The target is a TfoX N-terminal domain-containing protein from Nocardioidaceae.

Target sequence: MAYDVELADRIRDVLETTDDLDVPSEVVEKQMFGGLGFLVGGHMAVAAGSRGDLMVRVDPDRAPELLALAHVEPMVMSGRPAEGWLRVAAEGCLEVDDLRRWVEVGLERVRQLPPKPGKG

Starting binder sequence: SEEEYENSPEYKELMKEFIKKLKILIKAGKTQKEIMKLMKKIVNSLGLKYYLYEDDIEYIAFKLSQ

This is the structural model for those sequences.
Amino acid sequence: MAYDVELADRIRDVLETTDDLDVPSEVVEKQMFGGLGFLVGGHMAVAAGSRGDLMVRVDPDRAPELLALAHVEPMVMSGRPAEGWLRVAAEGCLEVDDLRRWVEVGLERVRQLPPKPGKG
Amino acid sequence: SEEEYENSPEYKELMKEFIKKLKILIKAGKTQKEIMKLMKKIVNSLGLKYYLYEDDIEYIAFKLSQ
């Protein structure tokens, strides 16, 4: 299994219950290397990892405060912390309110970005 | 269709080349900025521009860096 199916279902449930009127109809799912991405306006807001972990798109200016929270670490590229993304360990996603908060962080960030043309 | 092409041997060979080049940059210790700059050009030269966007490149690079 390339991604955590239970986590993906839980993300779908959070997206269906958000107060943003257009989010459920705007989300595009994209399966990729070891994960399932949830895209809004052509931008990946979050992705479900293979071990219950969550990749979250973040404003780099907010990253220091978010990194102080339990179970949060930067995404790594070439052995270095990468900007713009955080990894939330499975332990940080167990409670529905915590998962909802992280999904909302990702959604808030992608709404700040100009929409991209669709894939294709 | 896009779906049929993504299953084609031609697409799979291009993806293998994309992965190979990305792995080289990661193993060389290139920064995120350098990787994104170089890989955007490589994606375009491979004809993968409409299948691999910046978010896709970043995601795959994160997975290869683990």

All structures and outcomes here are computed predictions, and none has been measured in an experiment.

Problem: What does I35L+E54G do to the starting binder?

Solution: Predicted affinity decreases sharply. Binder I35, in helix 3, originally packs against target M77, while E54 in helix 4 only grazes target K116. The new design has no reliable binding pose. Leucine may fit the methionine less well, or glycine may loosen the helix. The starting binder remains the running best.

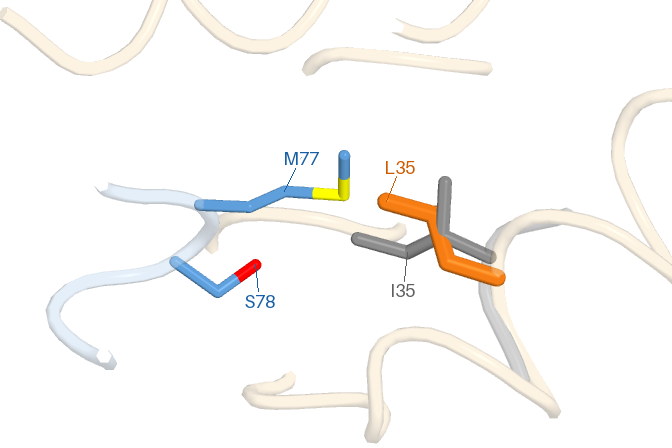
I35L near target M77 and S78, overlaid on the earlier pose, with the old side chain gray, the new one orange and target residues blue. These views use one predicted model apiece and draw its polar contacts as dashes; the text goes by what most predictions agree on, which may be fewer bonds.

Problem: How does T31S+D56E compare with the starting binder?

Solution: The predicted effect is positive. Binder loop position 31 brushes target R80 as either residue. In helix 4, E56 keeps aspartate's salt bridge to target K30 and adds packing against target K30 and M32, plausibly through its extra methylene. Binder E2 also gains a salt bridge to target K119. Neither substitution is isolated, and both enter the running best.

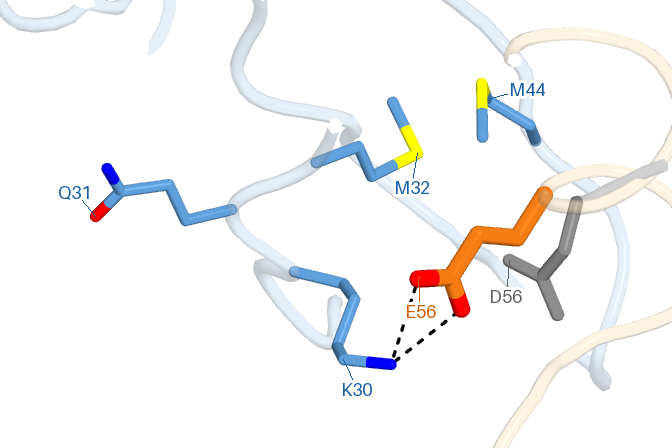
D56E beside target K30, Q31, M32 and M44.

Problem: What follows from I26T+D55N?

Solution: Predicted affinity decreases greatly. Binder I26 in helix 2 has only marginal contact with target S78, but D55 in helix 4 hydrogen-bonds to the target M44 backbone, packs against target M44 and W85, and pairs with target R57. Neutral asparagine cannot form that salt bridge, which may be why no convincing pose emerges. The running best stands.

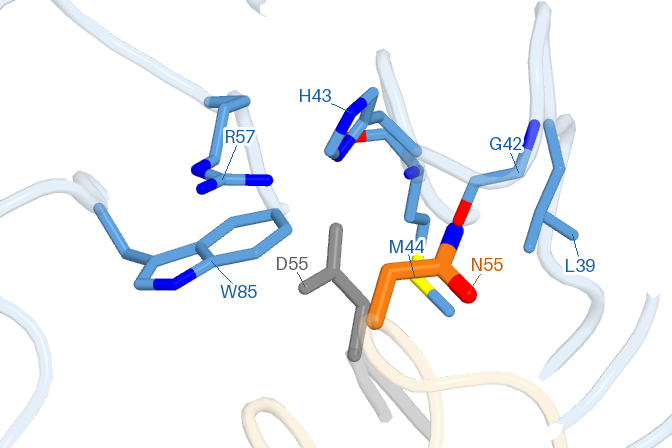
D55N overlaid on the earlier pose near target M44, R57 and W85.

Problem: Where does I19A+F62Y leave the binder?

Solution: Predicted affinity increases. In helix 2, A19 packs against target F33, where I19 has no steady contact in the running best. In helix 4, Y62 retains target M55 and M75 but gives up phenylalanine's packing on target V76, M77, A82 and W85. Meanwhile binder I26, I60 and Q66 gain contacts with target S78, F33 and V76, respectively. The benefit may come from this resettling, and the design becomes the running best.

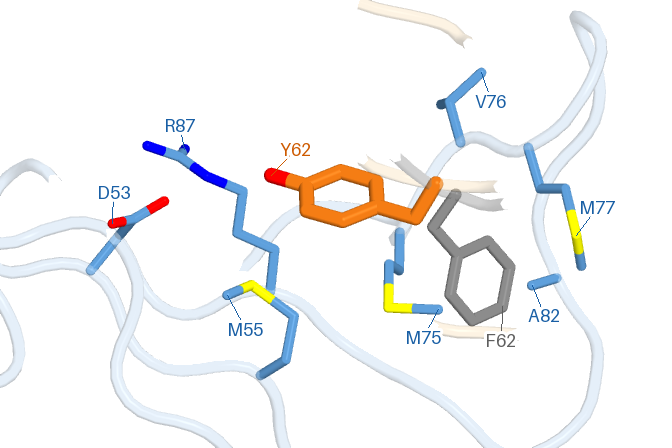
F62Y among target M55, M75, V76, M77 and A82.

Problem: What does I26T+D55N do in this new background?

Solution: The predicted effect is again strongly negative. Binder I26 now packs against target S78 and hydrogen-bonds to it through the backbone, while D55 still pairs with target R57. A smaller, polar threonine and a neutral asparagine could each weaken an anchor. The pose is unresolved, and neither substitution is kept.

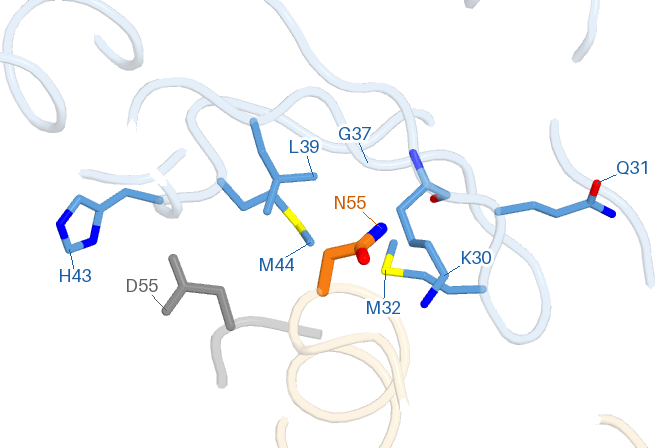
D55N overlaid on the earlier pose near target L39, H43 and M44.

Problem: What happens when Y51L+Y53M replaces two loop tyrosines?

Solution: Predicted affinity decreases steeply. In the running best, binder Y51 makes a backbone hydrogen bond to target K30, and Y53 lies against target L39, G42, G118 and K119. Flexible methionine may cover that surface less well than a flat ring. With no dependable pose to confirm this, both tyrosines stay.

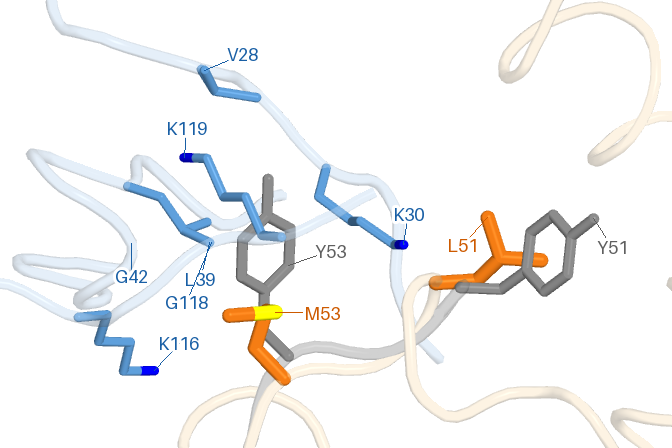
Y53M and Y51L with target K30, L39, G42, G118 and K119.

Problem: How does the chemically conservative pair I35L+E58D fare?

Solution: The predicted effect is large and negative. Binder I35 now only skims target M77 and S78, while E58 in helix 4 hydrogen-bonds to target W85. Aspartate keeps the charge but may be too short to reach the indole. No reliable pose forms, and since I35L also appears in an earlier losing design, either substitution could be responsible. Both are dropped.

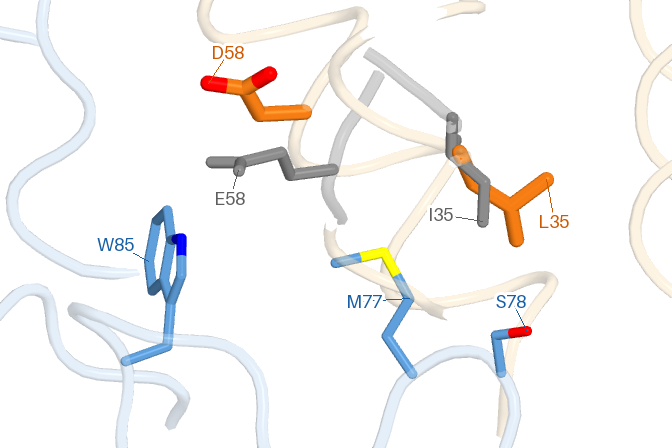
E58D and I35L overlaid on the earlier pose near target M77, S78 and W85.

Problem: What comes of the loop substitutions K49E+Y50F+L52G?

Solution: Predicted affinity decreases by a wide margin. Binder K49 and L52 originally form backbone hydrogen bonds with target G120, and Y50 grazes target K119. Afterward E49 and F50 have no steady contact, G52 bonds to target K30 instead, and binder Y53 leaves target L39 and G42. Glycine's flexibility or the charge reversal may rearrange the loop. The running best is unchanged.

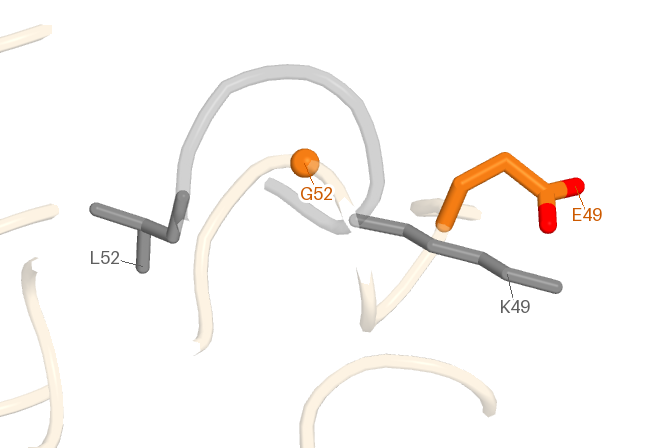
L52G and K49E, with the old binder laid onto the new pose and no target residue close enough to draw.

Problem: What is the effect of M15S+L64F?

Solution: It is strongly negative for predicted affinity. Binder M15 in helix 2 loses its faint contact with target F33, and position 64 in helix 4 packs on that ring as either leucine or phenylalanine. These contacts hardly explain the loss; altered packing within the binder is one possibility. The design is set aside.

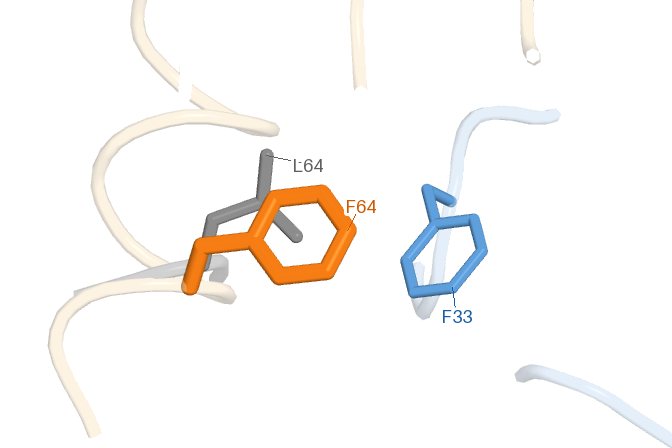
L64F next to target F33.

Problem: What does E2R+Q66I do at the binder's two ends?

Solution: Predicted affinity decreases substantially. E2 in helix 1 forms a salt bridge with target K119, whereas R2 packs against it and brings positive charge close to both target K119 and K30. At the other end, isoleucine loses Q66's hydrogen bond to the target V76 backbone. Repulsion and the lost bond probably both contribute, and neither substitution is retained.

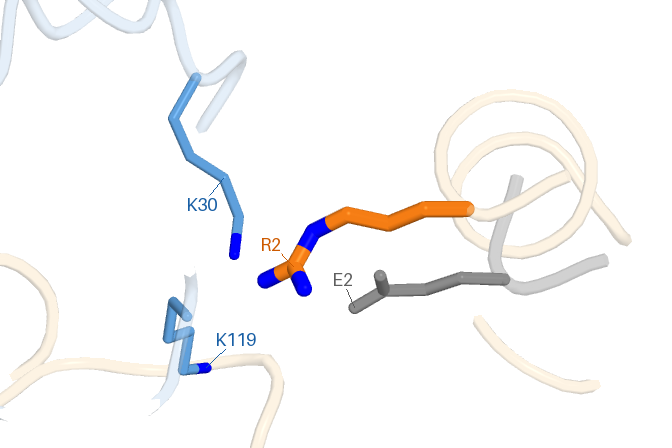
E2R near target K30 and K119.

Problem: How does Q32N+Y53R compare with the running best?

Solution: The predicted effect is heavily negative. Binder Q32 in helix 3 packs against target M77, A82 and E83 and hydrogen-bonds to the E83 backbone, which shorter asparagine may not reach. R53 would replace the ring lying on target L39 and K119 with a positive charge near lysines. The pose becomes uncertain, so the running best holds.

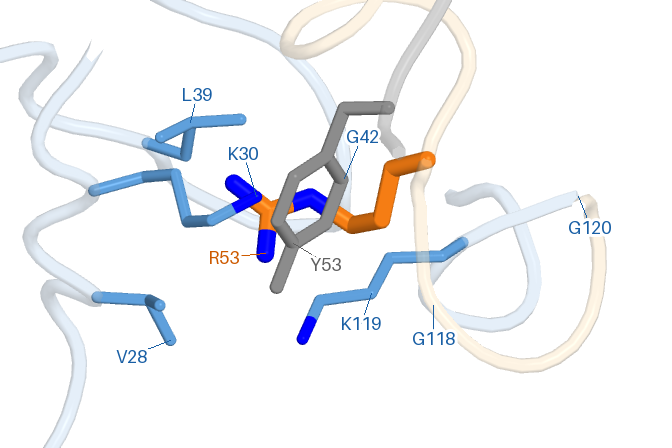
Y53R overlaid on the earlier pose near target K30, L39, G118 and K119.

Problem: What results from A19S+Y50F+Y59I?

Solution: Predicted affinity increases. Binder S19 loses alanine's contact with target F33, and F50 grazes target K119 just as tyrosine does. In helix 4, I59 keeps target M32 and M55, trading tyrosine's contacts with target G34, G35 and A47 for M75 and W85. A compact hydrophobic side chain may suit this methionine-rich patch, though the substitutions are not tested separately. All three join the running best.

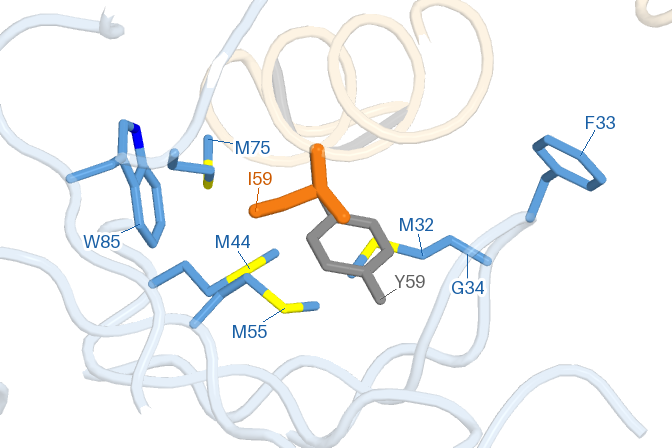
Y59I among target M32, G34, M55, M75 and W85.

Problem: What happens with Y51D+I59Y, which restores tyrosine at 59?

Solution: Predicted affinity decreases markedly. Binder Y59 recovers its hydrogen bond to the target G34 backbone but lacks isoleucine's packing on target M75 and W85. The backbone bond at binder position 51 moves from target K30 to K116, and binder E2 and E6 lose their salt bridges to target K119. The loop substitution may matter as much as the reversal, and neither is kept.

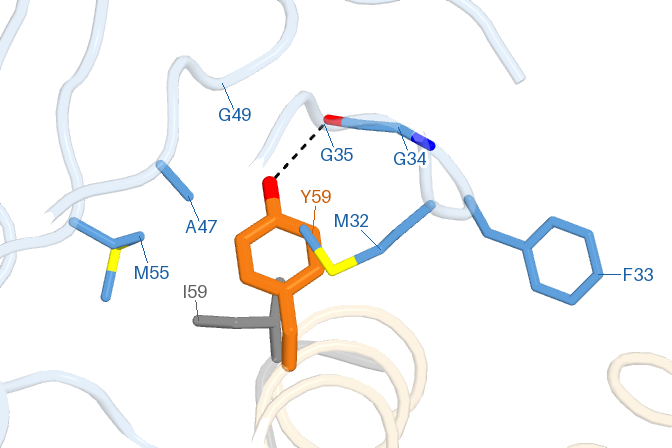
I59Y among target M32, G34, G35, A47 and M55.

Problem: What does Q32K+A61Y do around target M77?

Solution: The predicted effect is severely negative. Binder Q32 and A61, the latter in helix 4, both pack against this methionine in the running best. Tyrosine may be too bulky for alanine's space, and lysine may not reproduce glutamine's bond to the target E83 backbone. The design yields no trustworthy pose and is discarded.

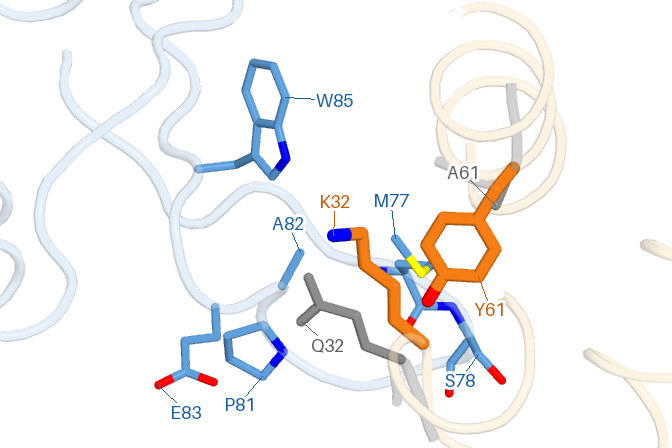
Q32K and A61Y overlaid on the earlier pose near target M77, A82 and E83.

Problem: How does G29R+E58D+I60V turn out?

Solution: Predicted affinity decreases greatly. Beforehand, binder loop residue G29 makes a backbone hydrogen bond to target R80, E58 bonds to target W85, and I60 in helix 4 packs on target F33. Arginine could strain the loop or repel target R80, while the other substitutions shorten contacting side chains. No clear pose separates these explanations, and the running best stays.

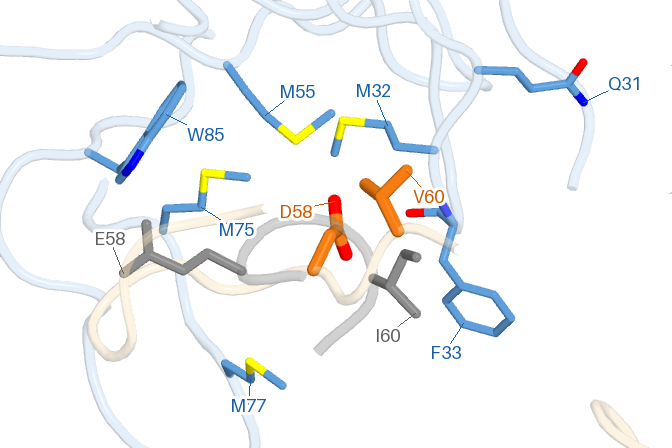
E58D and I60V with target M32, F33, M77 and W85.

Problem: What follows from Q32E+L52I+E56D?

Solution: A large negative effect is predicted. Glutamate lacks the amide with which binder Q32 can donate a hydrogen bond to the target E83 backbone. Branched I52 may disturb the loop's backbone bond to target G120, and D56 has less reach toward target K30 and M32. These are inferences, since the pose is unresolved, and the design is dropped.

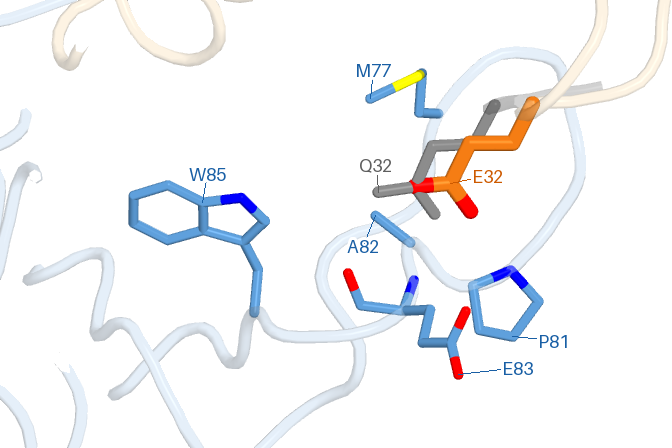
Q32E overlaid on the earlier pose near target M77, A82 and E83.

Problem: What does I26K+E58N change?

Solution: Predicted affinity decreases sharply. Binder K26 loses isoleucine's packing and backbone bond with target S78, and N58 only brushes target W85, where glutamate makes a hydrogen bond. The binder shifts, gaining contacts around target K30 and M32 but losing its salt bridges to target K119. The lost contacts probably help fix its orientation, and both substitutions are rejected.

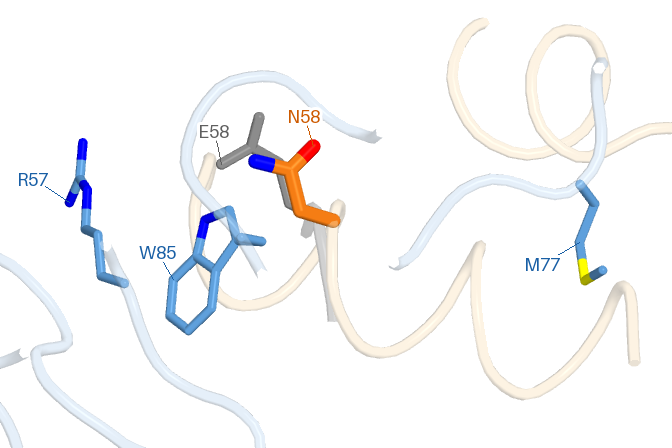
E58N near target R57, M77 and W85.

Problem: How does E2Q+E56D fare against the running best?

Solution: The predicted effect is strongly negative. Glutamine removes the charge that pairs binder E2 with target K119, and aspartate shortens the side chain lying on target K30 and M32. No reliable pose remains. The starting binder does dock with D56, so that residue alone may not explain the result. Both glutamates stay.

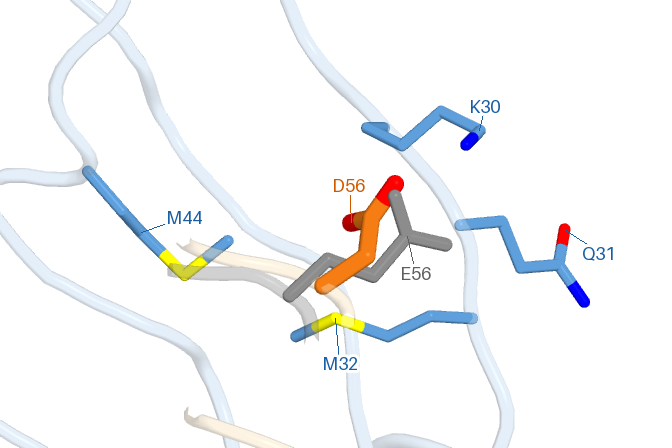
E56D overlaid on the earlier pose near target K30, M32 and M44.

Problem: What comes of Q32N+Y62V?

Solution: Predicted affinity decreases steeply. Asparagine again may fall short of binder Q32's bond to the target E83 backbone, and valine is probably too small to replace Y62's ring against target M55 and M75. The design has no convincing pose and is not carried forward.

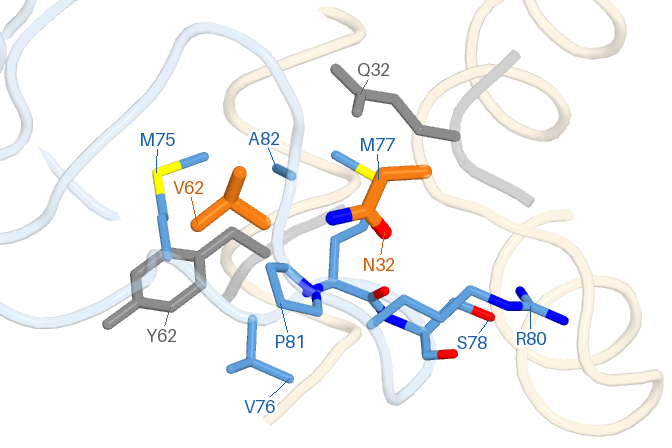
Y62V and Q32N overlaid on the earlier pose near target M75, M77 and A82.

The best design overall carries I19S+T31S+Y50F+D56E+Y59I+F62Y relative to the start. Its predicted affinity is far higher, and its interface is modelled with confidence.

Final binder sequence: SEEEYENSPEYKELMKEFSKKLKILIKAGKSQKEIMKLMKKIVNSLGLKFYLYEDEIEIIAYKLSQ

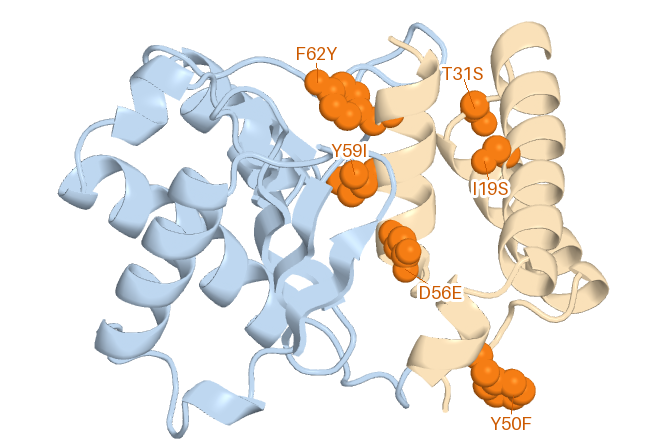
The whole final complex, with the target pale blue, the binder pale orange and side chains that differ from the start as orange spheres.

The predictions favor a binder whose helix 4 lays hydrophobic side chains across the target's methionine-rich surface: isoleucine at 59 against target M32, M55, M75 and W85, an aromatic ring at 62 against target M55 and M75, a small residue at 61 beside target M77, and aliphatic residues at 60 and 64 on target F33. Acids border this patch, with binder D55 meeting target R57, E56 meeting target K30, E58 meeting target W85, and E2 and E6 meeting target K119.

Elsewhere, the favored binder keeps Q32 at the target E83 backbone, I26 and I35 against target S78 and M77, and the loop from 49 to 53 bonded to target G120 and K30, with Y53 on target L39. Because substitutions always come in groups, these individual preferences remain inferences. The predictions argue against shortening or neutralizing the acids, placing positive charge near the target's lysines, replacing Q32, crowding position 61, and introducing glycine where the loop meets helix 4.